Biochemist: The target is 5-formyltetrahydrofolate cyclo-ligase from an unclassified Elusimicrobiota bacterium.

Target sequence: MRRLRNNVEPRMRRMKSLRIARLVQGLPVYLNAKTVMFYVTHDAEVETGQLMKHAMLDGKNVALPVTDKDSCSLSAARIRSLTGSLAKGAYGILEPRKECSIPVRASEIDLVIVPGIAFDGRGVRLGFGKGYYDRWLSRIPLRKRVALAYSFQVVPRLPKSAHDVPVGTIVTESEIIRATPIRKEQ

Starting minibinder: MEEELSDEEKEKKFDEFMKEFMKKHGHHHHHHHKFFKKFGKQLKKLFKAFGHNPEAFEEALKNFIKFFS

Folding the sequences together gives this model.
């Protein structure tokens, strides 16, 4: 039983991830981006591999997160290729190799592809509890924050969190959701 | 209104749901237990996102377990 479920789930994730990638490729923020920051898929997150490949073939710079465990901080580094530029970390998560990557300032990034556990229509995001990612992401304008999510990850109304930085757009396998941010009127 | 749950009542509803869900599913599926242990804090937020409604949350939780196990 467990084996049969696992064999079906990867194919379903692959198909949905391809649909998501196609929708992202049509977004003006993606079409106009010179530098795009991605996450490297870990576990069952929406797969970014095909979208990264498309971005590189289209001549865009692909940036990936680099963590510094000593300072508990995150930075971005541009890679030259998807092969040979990455190395496995301690938990099997691929990271840019220092010798094959170039530091990228947050101000140079035109679009960030954002992961999360769940999102709602206001752009509230439930993250994985990693404060350093949210601190880094907060430096990126809202309009440049595009989340990838399976449709089931879109939920009715998440509680607002001081630690989870929101997103401006959510792309699922079936739709593009333009988040309506919580307004502070004055 | 009288319909709004206190923080204590919300916590109790979540604990009761998790107890029943684990009783029904948890000991048969080892990866379910690892998911709950890893994401317990987030699970409370998800439960709140569904209005503390056990039936609505259970269906969503099955999907989350399937995709993150």
């Amino acid at each position: 039983m467990r084996r049969l479920r696992n064999n079906v789930e990867p194919r379903m994730r692959r198909m949905k991830s391809l649909r998501i990638a196609r929708l992202v490729q049509g977004l003006p923020v993606y079409l106009n981006a010179k530098t795009v920051m991605f996450y490297v898929t870990h576990d069952a997150e929406v797969e970014t591999g095909q979208l990264m490949k498309h971005a590189m073939l289209d001549g865009k710079n692909v940036a990936l997160p680099v963590t510094d465990k000593d300072s508990c901080s995150l930075s971005a580094a541009r890679i030259r290729s998807l092969t040979g530029s990455l190395a496995k970390g301690a938990y099997g998560i691929l990271e840019p190799r220092k010798e094959c990557s170039i530091p990228v300032r947050a101000s140079e990034i035109d679009l960030v592809i954002v992961p999360g556990i769940a999102f709602d229509g206001r752009g509230v995001r439930l993250g994985f509890g990693k404060g350093y990612y949210d601190r880094w992401l907060s430096r990126i304008p809202l309009r440049k924050r595009v989340a990838l999510a399976y449709s089931f990850q879109v939920v009715p109304r998440l509680p607002k969190s001081a630690h989870d930085v929101p997103v401006g757009t959510i792309v699922t396998e079936s739709e593009i959701i333009r988040a309506t941010p919580i307004r502070k009127e004055q | 209104m009288e319909e709004e749950l206190s923080d204590e009542e919300k916590e109790k509803k979540f604990d009761e749901f998790m107890k029943e869900f684990m009783k029904k599913h948890g000991h048969h599926h080892h990866h379910h237990h690892k998911f709950f242990k890893k994401f317990g804090k987030q699970l409370k937020k998800l439960f709140k996102a569904f209005g503390h409604n056990p039936e609505a949350f259970e269906e969503a939780l099955k999907n989350f377990i399937k995709f993150f196990s």

Structural biologist: All the structures and binding changes here are computed predictions, with none measured at the bench.

Biochemist: What does K62P+F67L+F68Y do in the first trial?

Structural biologist: It is predicted to improve binding. In the binder's fourth helix, Pro62 meets target Leu4, where lysine had no steady contact. Leu67 keeps phenylalanine's contacts with target Tyr150 and Phe152, gives up Arg13, and adds Val8, Gln153 and Ala44, with a backbone hydrogen bond to Ala44. Tyr68 stays against target Phe128, trades Phe152 and Gln153 for Asp43 and Ile117, and hydrogen-bonds to the Gly116 backbone. The helix seems to seat better, though no single substitution can take the credit. This becomes the parent sequence.

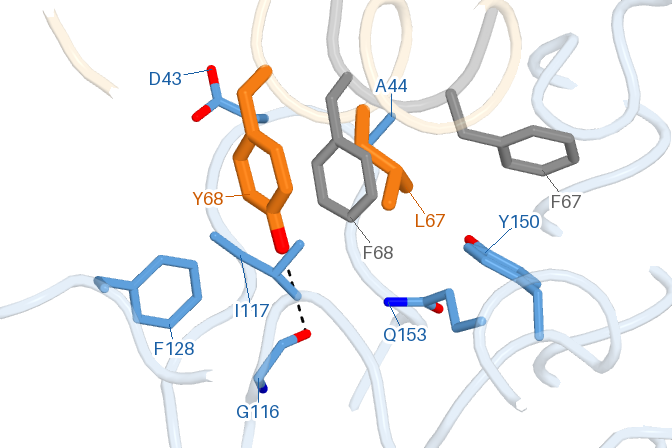
F67L and F68Y near target Ala44, Gly116, Phe128 and Tyr150, with old side chains gray, new ones orange and target residues blue. These views use one predicted model apiece and draw its polar contacts as dashes; a bond that most other predictions lack is treated as absent in the text.

Biochemist: And K45N+E58A+F64L?

Structural biologist: Predicted binding is severely impaired, and the binder has no reliable placement. In the parent, Lys45 lies against target Leu126 and Pro159, Phe64 sits among target Ile117, Ala118, Phe152 and Gln153, and Glu58 has no steady partner. Shrinking the first two may leave hydrophobic surface uncovered.

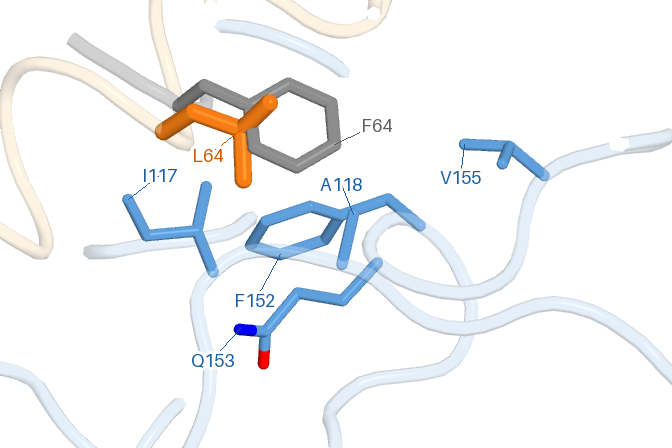
F64L beside target Ile117, Ala118, Phe152, Gln153 and Val155.

Biochemist: How does H32I+F50Y+K66E fare?

Structural biologist: This set is predicted to improve binding and is carried forward. Binder position 32, in the second helix, has no steady target contact either way. Tyr50, in the third, covers target Val155 and Pro156 as phenylalanine did. Glu66 keeps lysine's contact with target Val8 but loses Asn6. These contacts don't explain the gain.

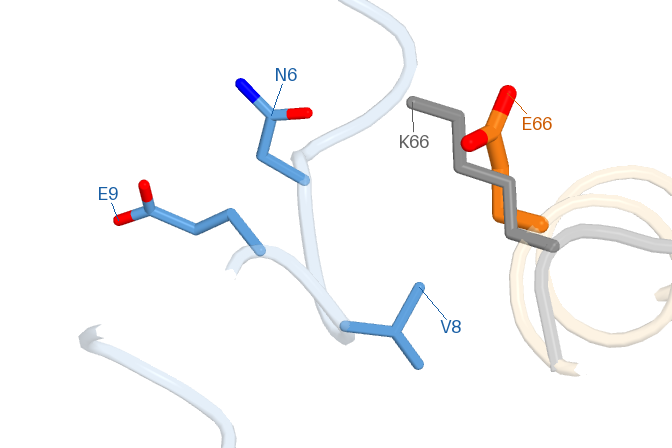
K66E near target Asn6, Val8 and Glu9.

Biochemist: What about F36Q alone?

Structural biologist: It is expected to improve binding, and it joins the parent sequence. Neither residue at this position in the binder's second helix holds a contact with the target. A polar side chain might suit the binder's own fold better, but that is conjecture.

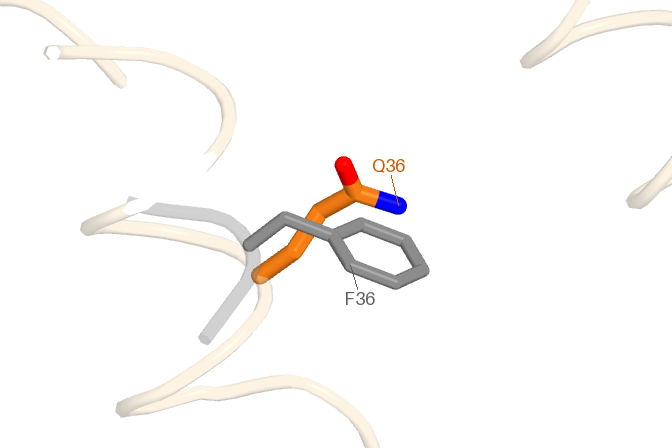
F36Q, with no target residue close enough to be drawn.

Biochemist: What comes of D7E+P62L+Y68F?

Structural biologist: Predicted binding is essentially unchanged, so the parent stays. Binder position 7 makes no steady contact, and Leu62 touches target Leu4 just as proline does. Phe68 loses the hydrogen bond to target Gly116 but keeps Ile117 and Phe128, while binder Gln42 gains a bond to the target's Gly127 backbone. The ring at 68 may matter more than its hydroxyl, or the new bond may compensate.

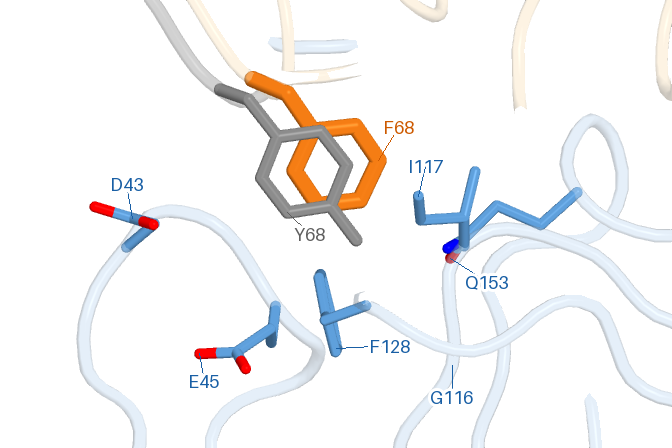
Y68F beside target Gly116, Ile117 and Phe128.

Biochemist: And the single substitution L46V?

Structural biologist: That is predicted to impair binding, and leucine is retained. From the binder's third helix, Leu46 rests on target Leu126, whereas valine only grazes Ala118, Leu126 and Val155. Both are hydrophobic, so the shorter valine probably lacks the reach for this patch.

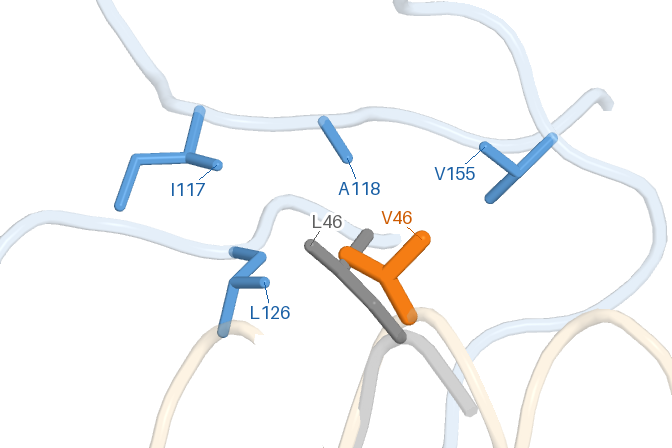
L46V near target Ala118, Leu126 and Val155.

Biochemist: What happens with K24M+E59V+E66M?

Structural biologist: The prediction shows no real change, and the set is not adopted. Met24, in the binder's first helix, brushes target Met1 and Arg2, where lysine had no steady contact. Val59 forfeits glutamate's salt bridge to target Arg5, and Met66 keeps target Leu4 but loses Val8. Binder Gln42 again bonds to the target's Gly127 backbone. The salt bridge appears dispensable here, unless the gains offset it.

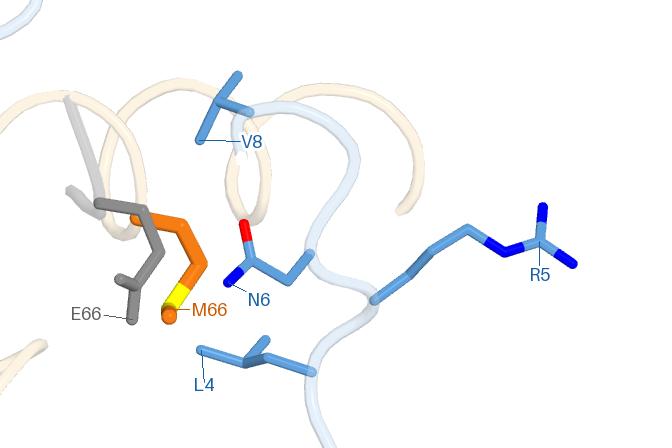
E66M near target Leu4, Arg5, Asn6 and Val8.

Biochemist: How about K48I+E59K+Y68P?

Structural biologist: Together they are predicted to impair binding. Ile48 preserves lysine's contact with target Pro159, but Lys59 loses the salt bridge to target Arg5. Pro68 merely skims target Asp43, abandoning Gly116, Ile117 and Phe128, and binder Asn63 loses its hydrogen bond to target Asn7. Since losing the salt bridge was tolerated before, I suspect the missing aromatic ring, though a positive charge near Arg5 could also hurt.

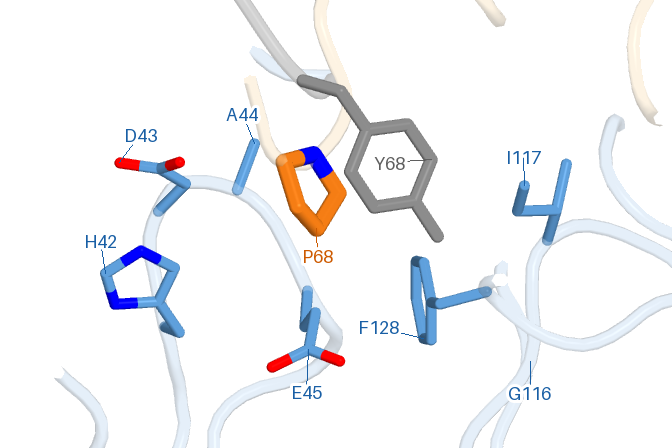
Y68P near target Asp43, Gly116, Ile117 and Phe128.

Biochemist: What does E66K do by itself?

Structural biologist: Binding is predicted to stay about level, so the parent keeps glutamate. Glu66 touches target Leu4 and Val8, and lysine touches only Val8. Charge seems to matter little here, which suggests that the earlier gain from H32I+F50Y+K66E owed more to the other substitutions.

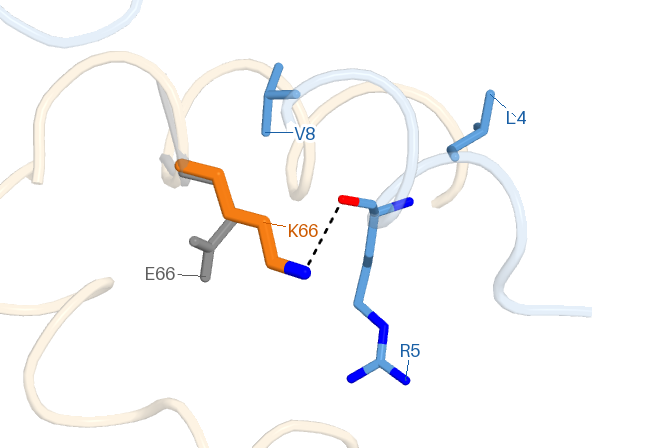
E66K beside target Leu4, Arg5 and Val8.

Biochemist: And E59I+N63W+L67A?

Structural biologist: They are predicted to impair binding greatly, leaving no dependable model of the complex. The parent's Glu59 pairs with target Arg5, its Asn63 hydrogen-bonds to target Asn7 while touching Arg5 and Phe152, and its Leu67 nestles against target Val8, Ala44, Tyr150, Phe152 and Gln153. Tryptophan may crowd its site, while alanine may leave a hollow.

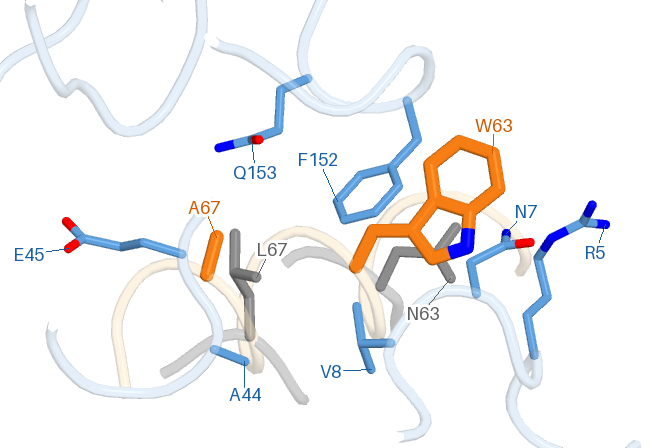
N63W and L67A laid onto the earlier design's pose, near target Arg5, Asn7, Val8, Ala44 and Phe152.

Biochemist: Where does Q42S+N63S+L67F lead?

Structural biologist: It impairs predicted binding. Ser42, in the binder's third helix, keeps target Leu126 but no longer reaches Ile117. Ser63 retains target Asn7 and Phe152 but loses Arg5. Phe67 adds target Asn7 and Arg13 while dropping Gln153. Binder His28 also leaves target Leu4, and binder Glu66 leaves Val8. Shorter side chains beside a bulkier one may unsettle the fit.

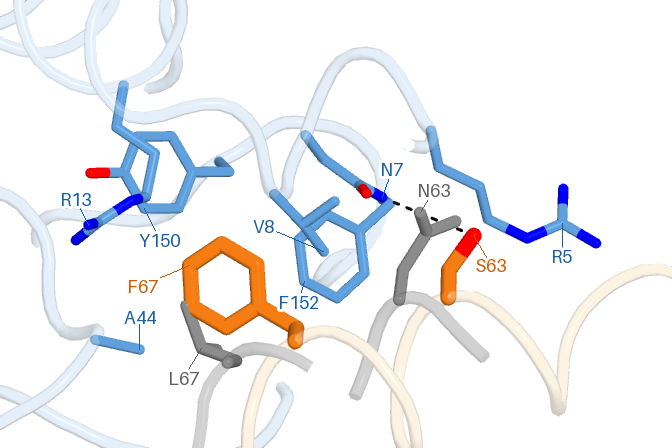
L67F and N63S near target Arg5, Asn7, Arg13, Tyr150 and Phe152.

Biochemist: What is the result for Q42L+A49P+E66D?

Structural biologist: A large impairment of binding is predicted, with no trustworthy binding position. The parent's Gln42 lies on target Ile117 and Leu126, and its Glu66 on target Leu4 and Val8. Its Ala49 fits against target Val155 and Leu158 and forms a backbone hydrogen bond with Arg157. Proline lacks an amide hydrogen and distorts helices, so it is a plausible cause, though it isn't tested alone.

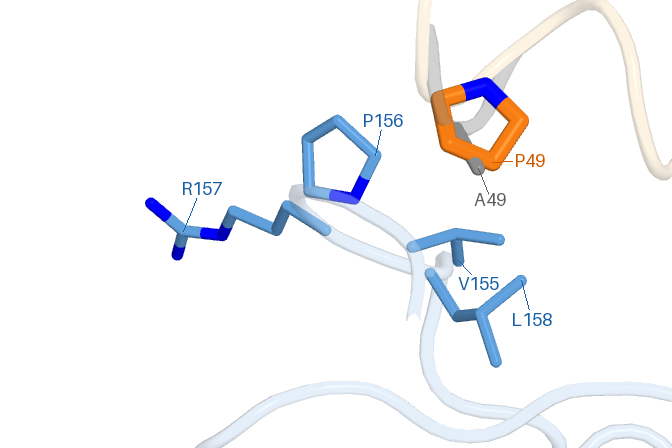
A49P beside target Val155, Pro156, Arg157 and Leu158.

Biochemist: And H33G+E66K+Y68F?

Structural biologist: This combination is expected to impair binding. Binder position 33 has no steady contact before or after, and Lys66 keeps target Leu4 and Val8. Phe68 keeps target Ile117 and Phe128 but loses the Gly116 bond, and binder His28 leaves target Leu4. E66K and Y68F each appeared in a neutral trial, so glycine may be loosening the second helix, or the lost hydrogen bond may go uncompensated this time.

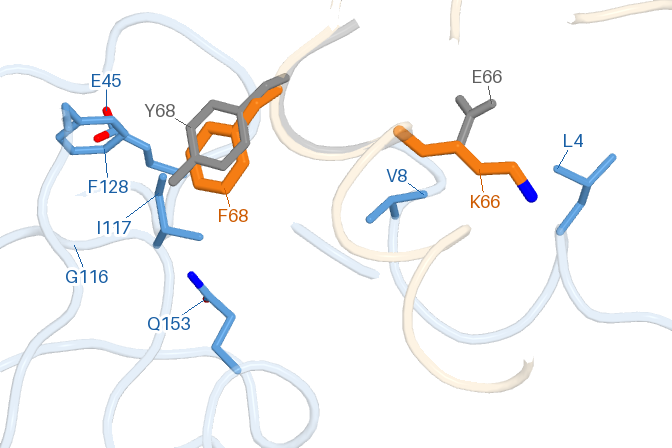
Y68F and E66K near target Leu4, Val8, Gly116, Ile117 and Phe128.

Biochemist: How does K24R+F39M+L67H compare?

Structural biologist: Modelled binding is impaired. Arg24 only brushes target Met1, and Met39, in a binder loop, keeps phenylalanine's partners, target Ile117 and Phe128. His67 picks up target Arg13 but loses Val8 and Gln153, and binder Glu66 also loses Val8. Binder His28 gains a backbone-directed hydrogen bond to target Leu4, and Ile32 touches that residue too, but these don't make up the difference. A polar ring may suit leucine's largely hydrophobic site poorly.

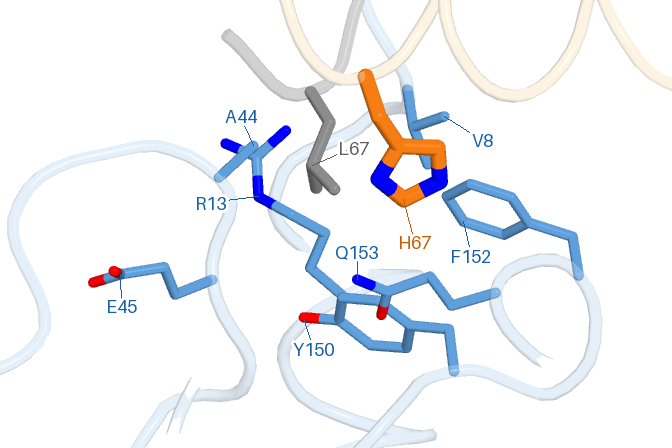
L67H near target Val8, Arg13, Ala44, Tyr150, Phe152 and Gln153.

Biochemist: What about K38R+Q42M+Y50F?

Structural biologist: It is predicted to impair binding sharply. Binder Arg38 forms a salt bridge with target Asp43, which lysine hardly touched. Met42 adds target Phe128 to glutamine's Ile117 and Leu126, and Phe50 keeps target Val155 and Pro156. The contacts don't account for the drop. Y50F does undo part of an earlier favorable set, a hint that tyrosine matters.

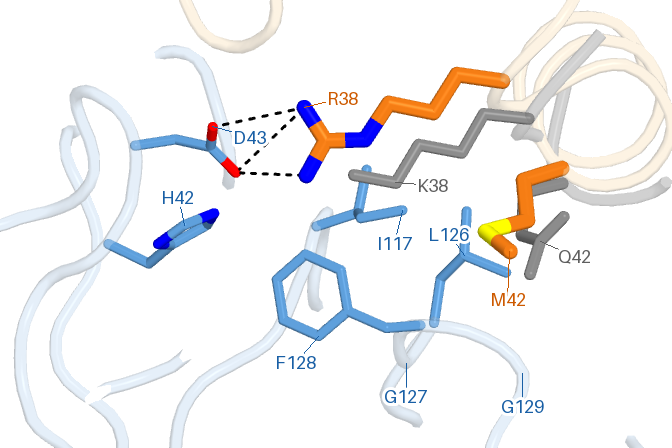
Q42M and K38R near target Asp43, Ile117, Leu126 and Phe128.

Biochemist: And Q42W+A49W+N63E?

Structural biologist: Here binding is predicted to be heavily impaired, and no convincing complex emerges. The parent's Gln42 meets target Ile117 and Leu126, its Ala49 sits close to the target backbone at Arg157, and its Asn63 bonds to target Asn7. The tryptophans may simply not fit, particularly in alanine's place, and glutamate could disturb the Asn7 bond.

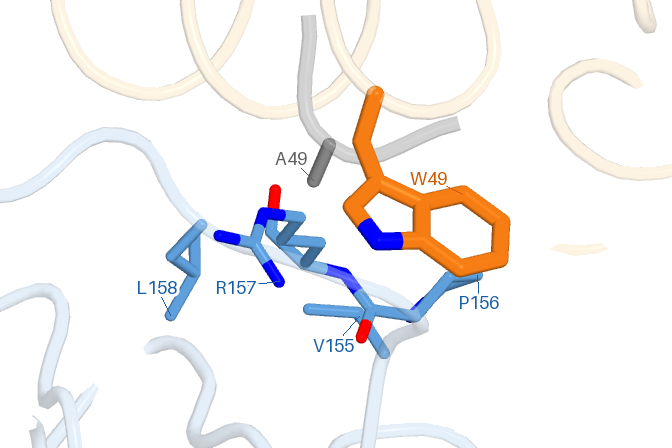
A49W laid onto the earlier design's pose, beside target Val155, Pro156, Arg157 and Leu158.

Biochemist: What does H25E+L67Y+Y68H give?

Structural biologist: The prediction is impaired binding. Glu25 skims target Arg2 and Leu4, much as histidine skimmed Leu4. Tyr67 trades target Gln153 for Glu45. His68 loses target Gly116 and Ile117 and scarcely reaches Phe128, although binder Glu66 gains a hydrogen bond to the target's Arg5 backbone. Histidine is probably too small and polar to stand in for tyrosine.

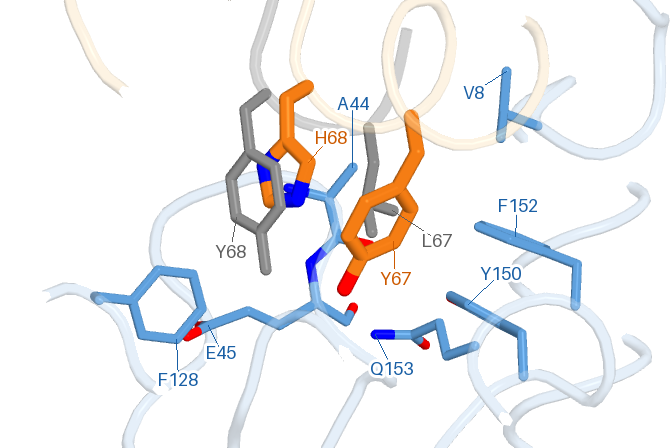
L67Y and Y68H near target Val8, Ala44, Glu45, Phe128 and Tyr150.

Biochemist: Which design comes out best overall?

Structural biologist: The parent sequence carrying H32I+F36Q+F50Y+K62P+K66E+F67L+F68Y. It is predicted to bind far better than the starting design, with a confidently modelled interface.

Final sequence: MEEELSDEEKEKKFDEFMKEFMKKHGHHHHHIHKFQKKFGKQLKKLFKAYGHNPEAFEEALPNFIELYS

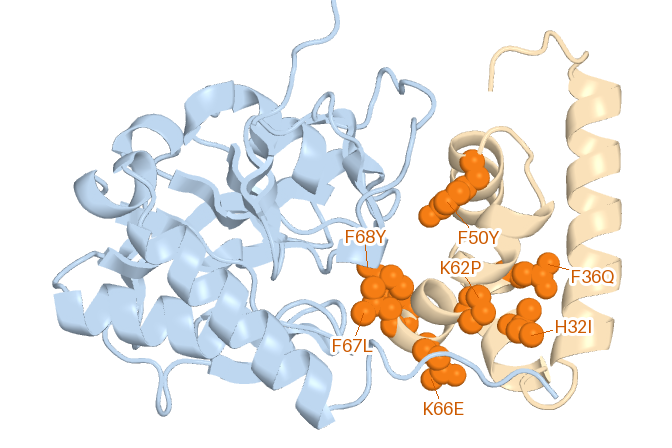
The whole final complex, with the target pale blue, the binder pale orange and side chains that differ from the start as orange spheres.

Biochemist: So what does this target want from a binder?

Structural biologist: The predictions favor well-fitted hydrophobic packing, mainly from the third and fourth helices. In the third, that means Leu46 reaching target Leu126, a small Ala49 by the Arg157 backbone, and Tyr50 over Val155 and Pro156, with Gln42 and Lys45 alongside. In the fourth, they favor Phe64 between target Ile117 and Phe152, leucine at 67, and a large aromatic ring at 68, preferably tyrosine, against Ile117 and Phe128. Binder Asn63 supplies a hydrogen bond to target Asn7. Binder positions 62 and 66 look tolerant, and glutamine is favored over phenylalanine at 36, away from the interface.

The predictions argue against shortening Leu46, putting proline or tryptophan at 49, placing proline or histidine at 68, and replacing Gln42, Asn63, Phe64 or Leu67. Apart from L46V, those warnings come from combined substitutions, so each is tentative.